The target is a bacterial lipoyl-binding domain-containing protein, possibly just one domain of it. Its binding site spans strands and loops, mixing exposed methionines and valines with charged side chains.

Target sequence: MSVKVKSEVVGSVWKCECETGQTVGEGDVLFIIESMKMEIPVEATHAGTVSEVLVKEGESIAEGQLLAVVDPA

Starting antibody Fv: VH: EVQLVQSGAEVKKPGESLKISCKGSGYTNTNGFVGWVRQMPGKGLEWMGIISTSNSFIRYSPSFQGQVTISADKSITTAYLQWSSLKASDTAMYYCARNEEDDDDDELHWGQGTLVTVSS VL: DIVMTQTPLSSPVTLGQPASISCRSSQSVLDRDGTSDLYWLQQRPGQPPRLLIYEASNRASGVPDRFSGSGAGTDFTLKISRVEAEDVGVYYCMQMLHIPWTFGGGTKVEIK

Predicted starting complex, target first:
Amino acid sequence: MSVKVKSEVVGSVWKCECETGQTVGEGDVLFIIESMKMEIPVEATHAGTVSEVLVKEGESIAEGQLLAVVDPA
Amino acid sequence: EVQLVQSGAEVKKPGESLKISCKGSGYTNTNGFVGWVRQMPGKGLEWMGIISTSNSFIRYSPSFQGQVTISADKSITTAYLQWSSLKASDTAMYYCARNEEDDDDDELHWGQGTLVTVSS
Amino acid sequence: DIVMTQTPLSSPVTLGQPASISCRSSQSVLDRDGTSDLYWLQQRPGQPPRLLIYEASNRASGVPDRFSGSGAGTDFTLKISRVEAEDVGVYYCMQMLHIPWTFGGGTKVEIK
């Protein structure tokens, strides 16, 4: 079952550290979100393959917004 | 002028529960983060965790994960720090601190502290 | 976690003389705007912490100009040009760019 990677904060995508097709491990940083001058990493909760990346660097994002999809190993 | 007012000092016994509060006022903007900081007697400052005042974001220091609960009410004016079962080692001063988005020169405000004493 | 290392641990100073406090971060605290997210706090005896300097070099409201901050990236300095009796207390550096927020170990300034 695919894992939805969502933002927990309102902010903007500072860095995108993943791409479609990339293999990731649990705890790997997928995005860095800037919120209130803090840099907040969004990490993979499961090992797997990134099947979609739905945002790009500089994009404003809402709380709960889908950022990527990871297909578990 | 932003102000953070914490609830009063507490004297408790081990095993008791406790919830202390940090009420903010004077904001021009309700967006921000409230952090909780412990200062053990004679020691430095330790970050315990943070809660957003505008969304569901909460993070704990690894040392405090599972030890306390941080929450806020829906009006986002009051943040809370809560223990389900106090230990003597929880005796300390507890501060809240708040940063704010788009404020002027004073970006970080501190509450006056809540002294928690846990003893038999 | 970003480790903040302060020196000295104690700074006994003759009244009216300068004091200098160093803070080193284990990683850069430079944000995407090129601003260092480094804060200096003052804690007088029996009082809560108070914001003294924000973004490495900017004095918070009501802070006397004898306090100055400098540095960028990983190496920062707080200076008090002429120490007054009211400056006695513990000074902390702090970063809030990365979670967890981290503090230096503190520097006690006292009159000798």

Antibody residues carry H: or L: for the heavy or light chain and are numbered sequentially along each; target residues have no prefix. Each step mutates the parent sequence, the best design so far. All structures and binding effects are computed, and none has been tested experimentally.

## Step 1: L:Ile99→Val

L:Ile99 rests against the target's Met38. Does shortening it to valine strengthen, weaken or preserve binding?

Result: It weakens predicted binding. The variant has no reliably modelled pose, so its contacts cannot tell us why.

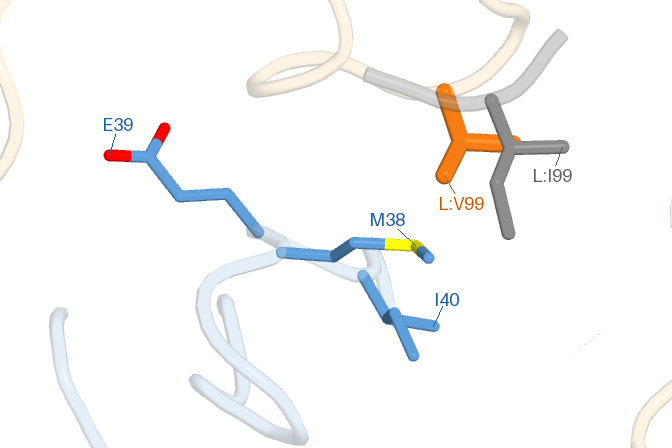
L:Ile99→Val, with the old side chain gray, the new one orange, and target residues Met38, Glu39 and Ile40 blue. In every panel, a dashed line is a polar contact in that particular model; the description keeps to bonds found in a majority of the models.

## Step 2: L:His98→Lys and L:Ile99→Leu

L:His98 only grazes Glu39, while L:Ile99 contacts Met38. Would binding suffer with lysine and leucine here?

Result: No, it is predicted to improve, and both mutations join the parent sequence. L:Lys98 lies against Glu39 and forms a salt bridge, while L:Leu99 just brushes Met38 and Ile40. The charge pair plausibly helps, though this step cannot separate the mutations.

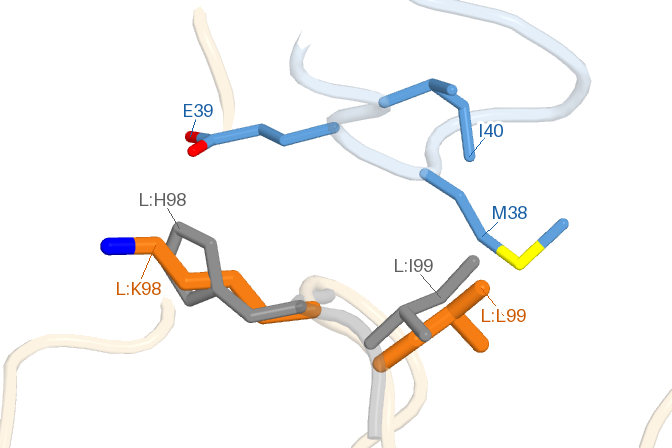
L:His98→Lys and L:Ile99→Leu beside Met38, Glu39 and Ile40.

## Step 3: H:Phe33→Gly and H:Arg59→Asn

H:Phe33 presses against Met36 and Met38, and H:Arg59 makes a salt bridge with Glu8. How does a variant with glycine and asparagine fare?

Result: Far worse in the prediction, with no dependable pose. Losing the ring, the charge or both could be responsible.

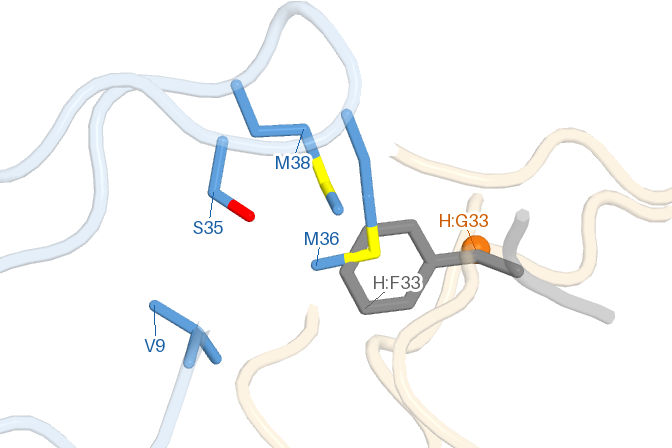
H:Phe33→Gly with Val9, Ser35, Met36 and Met38.

## Step 4: H:Asp106→Ile

H:Asp106, in CDR-H3, has no consistent target contact. Which binds more tightly, the isoleucine variant or the parent sequence?

Result: The variant, as modelled, and it is carried forward. H:Ile106 settles against Met36 and Lys37, probably offering their long side chains a better nonpolar surface. Elsewhere, H:Phe33 reaches Val9 and the CDR-H2 contacts rearrange, with H:Ser54 gaining a hydrogen bond to Glu63.

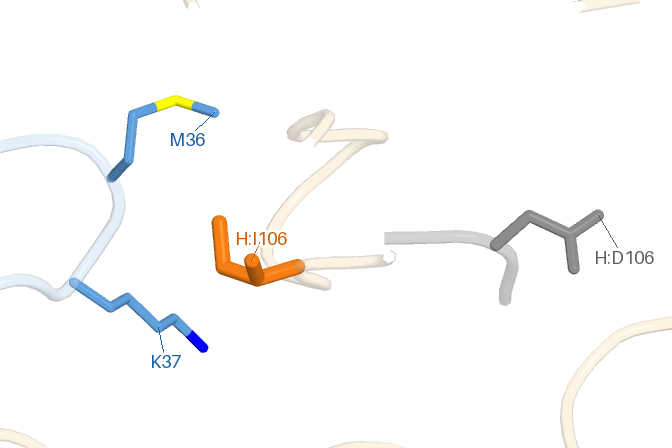
H:Asp106→Ile near Met36 and Lys37, with the old binder overlaid on the new pose.

## Step 5: H:Phe33→Arg and L:Lys98→His

H:Phe33 now touches Val9, Ser35, Met36 and Met38, while L:Lys98 pairs with Glu39. What do arginine and histidine do to affinity?

Result: They lower predicted affinity sharply. H:Arg33 keeps only the methionine contacts, L:His98 makes a hydrogen bond in place of the salt bridge, and CDR-H2 loses hydrogen bonds. Putting a charge against a nonpolar patch may be part of the cost.

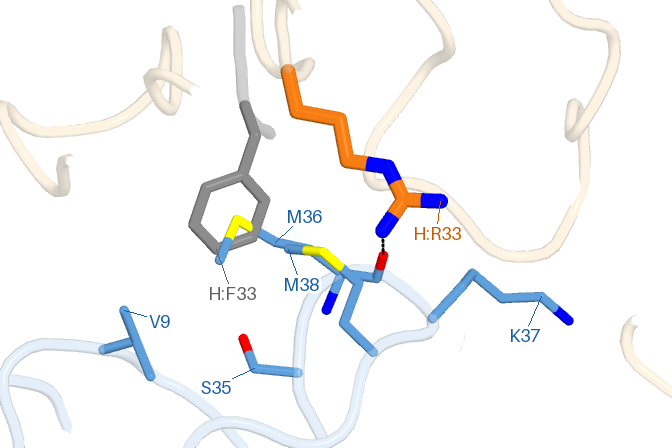
H:Phe33→Arg among Val9, Ser35, Met36, Lys37 and Met38.

## Step 6: L:Lys98→Leu

L:Lys98 gives Glu39 both packing and an opposite charge. Would a leucine variant bind more weakly or more strongly?

Result: More weakly, by this prediction. Leucine keeps the packing but cannot form the salt bridge, suggesting that the charge matters.

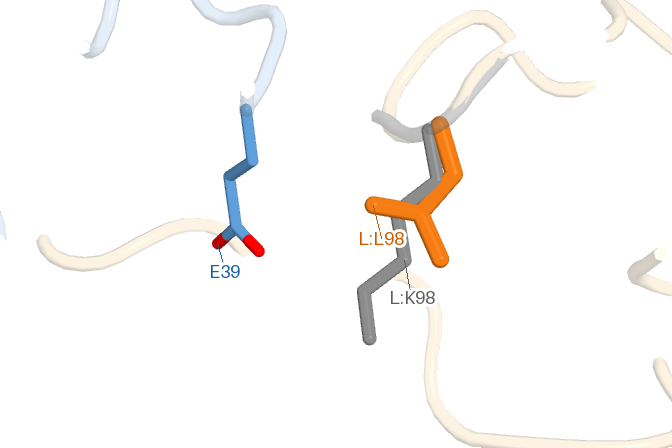
L:Lys98→Leu next to Glu39.

## Step 7: H:Asp104→Trp and L:Lys98→Arg

The backbone of H:Asp104 hydrogen-bonds to Lys37, and L:Lys98 pairs with Glu39. Do tryptophan and arginine strengthen, weaken or preserve binding?

Result: They weaken it, by this estimate. L:Arg98 retains the salt bridge, but H:Trp104 finds no lasting contact and H:Asn99 leaves Met36. A disturbed CDR-H3 is a plausible cause, although arginine could also contribute.

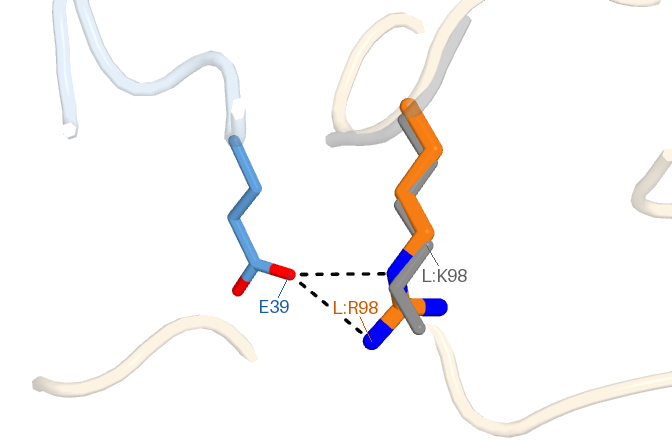
L:Lys98→Arg next to Glu39.

## Step 8: H:Phe57→Leu and L:Arg32→Asn

H:Phe57 covers Glu8, Val9 and Ile40. L:Arg32 hydrogen-bonds to Ser12, leans on Trp14 and forms a salt bridge with Glu34. Would binding suffer with leucine and asparagine?

Result: Yes, predicted binding suffers badly, and no trustworthy pose emerges. Shrinking both well-connected side chains probably removes too much support.

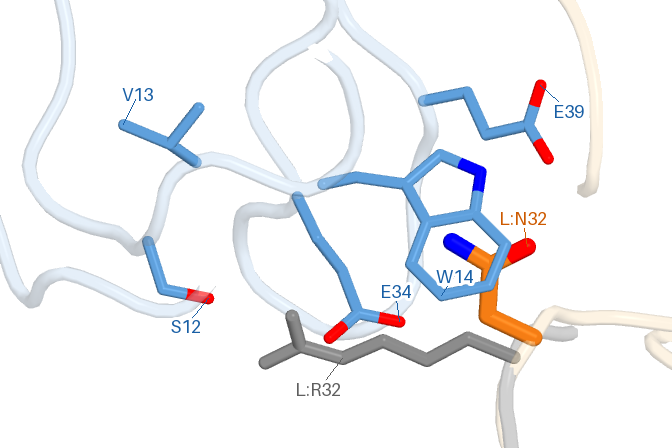
L:Arg32→Asn overlaid on the earlier pose, with Ser12, Val13, Trp14, Glu34 and Glu39.

## Step 9: H:Asn99→Leu

H:Asn99 sits against Met36. How does leucine fare in its place?

Result: About equally in the prediction, so the parent sequence stays. Leucine reaches both Met36 and Met38, but H:Glu101 and H:Ile106 lose Met36, and H:Asp104 loses its bond to Lys37. The gains and losses may cancel.

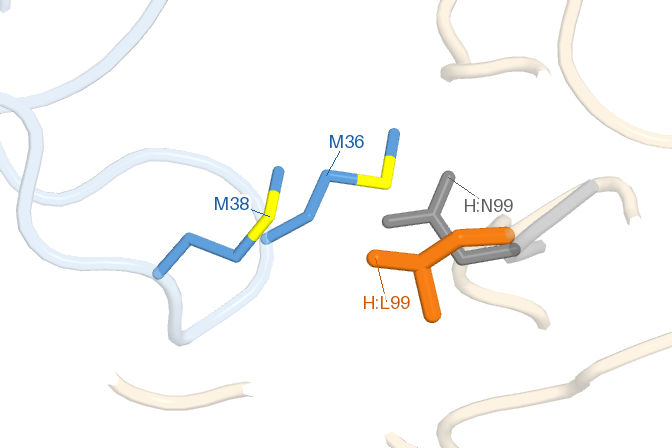
H:Asn99→Leu with Met36 and Met38.

## Step 10: H:Asn31→Tyr

H:Asn31, in CDR-H1, only skims Val10 and Met36. Which binds more tightly, the tyrosine variant or the parent sequence?

Result: The variant is predicted to, and it becomes the parent sequence. Tyrosine rests on Val10 and hydrogen-bonds to its backbone. Its longer reach, combining a ring with a polar tip, seems to outweigh the loss of H:Glu101's contact with Met36.

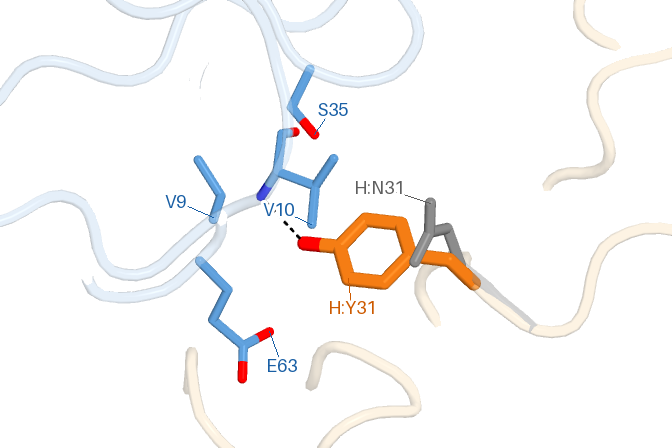
H:Asn31→Tyr with Val9, Val10, Ser35 and Glu63.

## Step 11: L:Asp37→Asn

L:Asp37 makes only glancing contact with the target's Lys37. What does neutral asparagine do to affinity?

Result: It leaves computed affinity about the same and is not kept. The contact remains marginal, suggesting that this charge contributes little.

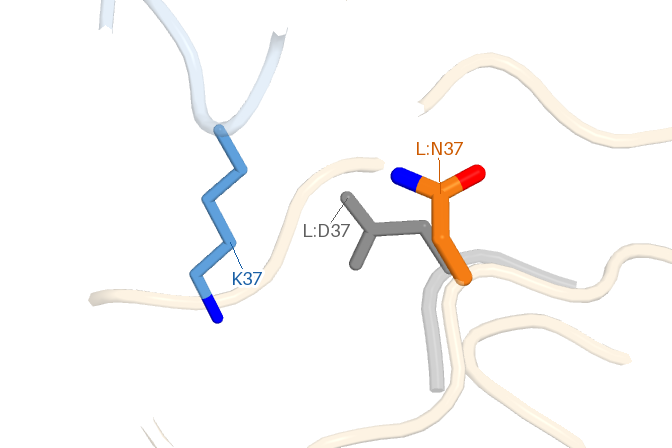
L:Asp37→Asn near the target's Lys37.

## Step 12: H:Tyr31→Trp and H:Ser54→Ile

H:Tyr31 hydrogen-bonds to the Val10 backbone, and H:Ser54 to Glu63. Would tryptophan and isoleucine make binding weaker or stronger?

Result: Weaker, according to the model. H:Trp31 contacts Val10 and Met36, while H:Ile54 scarcely reaches Val10. Both hydrogen bonds disappear, and nonpolar bulk apparently fails to compensate.

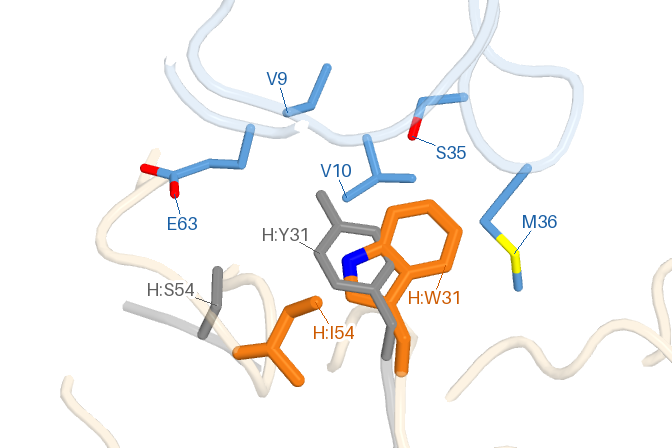
H:Tyr31→Trp and H:Ser54→Ile with Val9, Val10, Ser35, Met36 and Glu63.

## Step 13: H:Glu100→Asp and L:Arg32→Ile

H:Glu100 brushes Met36, while L:Arg32 engages Ser12, Trp14 and Glu34. Do aspartate and isoleucine strengthen, weaken or preserve binding?

Result: They weaken modelled binding. H:Asp100 stays peripheral, and L:Ile32 keeps only Trp14. Losing arginine's hydrogen bond and salt bridge is the likelier explanation, though neither mutation is tested alone.

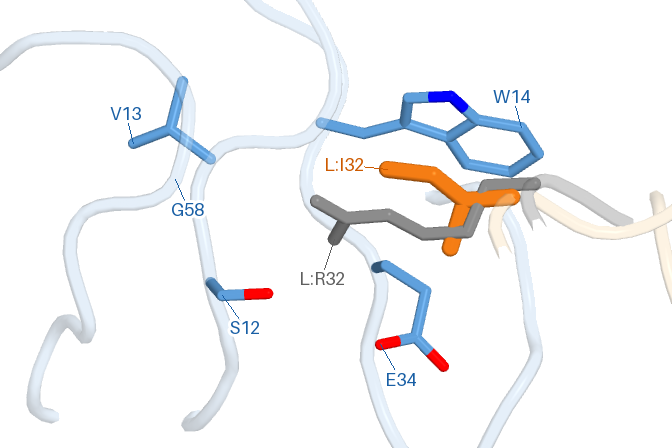
L:Arg32→Ile with Ser12, Val13, Trp14, Glu34 and Gly58.

## Step 14: H:Phe33→Glu

H:Phe33 nestles among Val9, Ser35, Met36 and Met38. Would binding suffer with glutamate there?

Result: Yes, the predicted loss is large, and the pose becomes uncertain. This single mutation isolates the position, where the largely nonpolar surroundings probably suit a ring much better than a carboxylate.

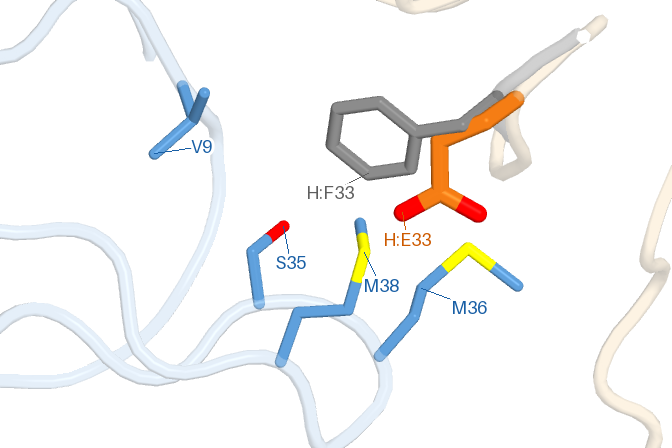
H:Phe33→Glu overlaid on the earlier pose, with Val9, Ser35, Met36 and Met38.

## Step 15: L:Leu97→Asn

L:Leu97 lies against Glu39, and their backbones share a hydrogen bond. How does asparagine fare by comparison?

Result: Worse, as computed. The backbone bond survives, but the packing goes and H:Ile106 slips off Met36. Leucine's side chain therefore seems to add support of its own.

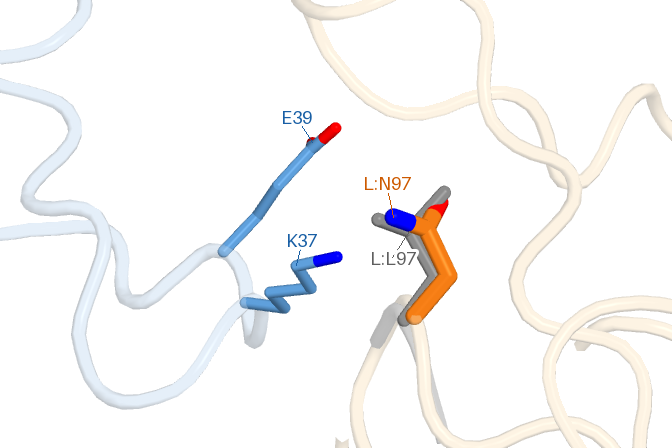
L:Leu97→Asn with Lys37 and Glu39.

## Step 16: H:Gly32→Ile

H:Gly32 is just within reach of Met36. Which binds more tightly, the isoleucine variant or the parent sequence?

Result: The parent sequence, by prediction. Isoleucine makes no stable target contact, while H:Asn99 and H:Ile106 lose Met36 and H:Asp104 loses its bond to Lys37. The added bulk may push CDR-H3 out of position.

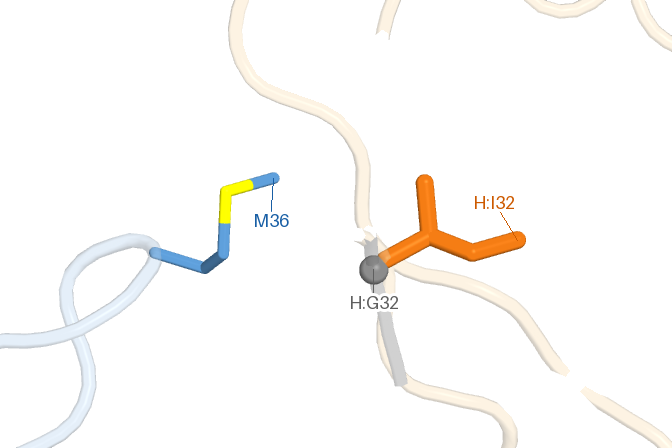
H:Gly32→Ile near Met36.

## Step 17: H:Ser54→Gly and H:Ile106→Asp

H:Ser54 hydrogen-bonds to Glu63, and H:Ile106 contacts Met36 and Lys37. What do glycine and aspartate do to affinity?

Result: They lower the computed affinity. H:Gly54 merely grazes Glu63, H:Asp106 disengages, and other CDR-H3 contacts go too. This fits step 4, though the missing serine may add to the loss.

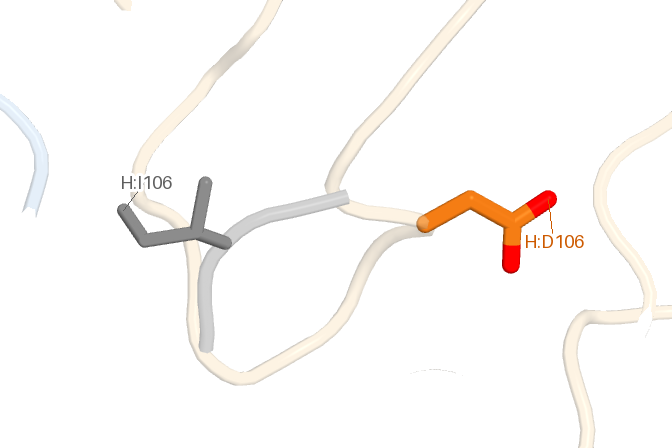
H:Ile106→Asp, with the old binder overlaid on the new pose and no target residue close enough to draw.

## Step 18: H:Gly32→Phe and H:Phe57→Ile

H:Gly32 lightly touches Met36, while H:Phe57 lies across Glu8, Val9 and Ile40. Would this double mutant bind more weakly or more strongly?

Result: Far more weakly, the model predicts, with no convincing pose. Crowding by H:Phe32, loss of the H:Phe57 ring or both could explain it.

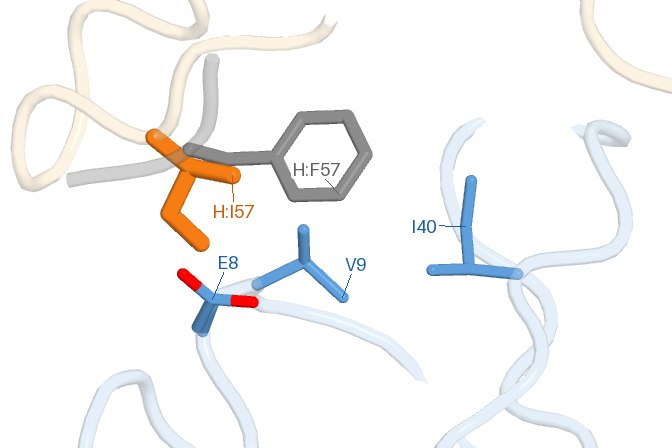
H:Phe57→Ile overlaid on the earlier pose, with Glu8, Val9 and Ile40.

## What this target wants

The best design emerges at step 10 and is predicted to bind far better than the start, with a confidently modelled interface. It carries H:Asn31→Tyr, H:Asp106→Ile, L:His98→Lys and L:Ile99→Leu.

Final sequence: VH: EVQLVQSGAEVKKPGESLKISCKGSGYTNTYGFVGWVRQMPGKGLEWMGIISTSNSFIRYSPSFQGQVTISADKSITTAYLQWSSLKASDTAMYYCARNEEDDDDIELHWGQGTLVTVSS VL: DIVMTQTPLSSPVTLGQPASISCRSSQSVLDRDGTSDLYWLQQRPGQPPRLLIYEASNRASGVPDRFSGSGAGTDFTLKISRVEAEDVGVYYCMQMLKLPWTFGGGTKVEIK

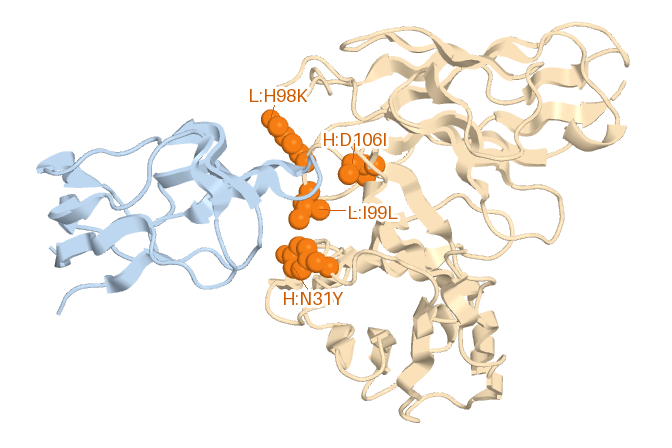
The final complex, with the target pale blue, the binder pale orange and the side chains that differ from the start as orange spheres.

The predictions favor nonpolar cover for Met36 and Met38, centered on the ring of H:Phe33 and extended toward Lys37 by H:Ile106. Nearby, they favor H:Tyr31, which offers Val10 both packing and a hydrogen bond. H:Phe57 over Val9 and Ile40 also looks valuable, although it is only ever changed alongside another residue.

Around this patch, the target's glutamates appear to want positive or hydrogen-bonding partners. The clearest case is L:Lys98 at Glu39, supported by L:Leu97, though the final model shows the lysine's packing without its earlier salt bridge. Paired mutations also argue for keeping L:Arg32 at Glu34, H:Arg59 at Glu8 and H:Ser54 at Glu63.

The predictions disfavor charge in place of H:Phe33, bulk in place of H:Gly32, and trading established polar contacts for nonpolar ones. Extra hydrophobic surface seems to help where it reaches the target without dislodging much of the existing interface.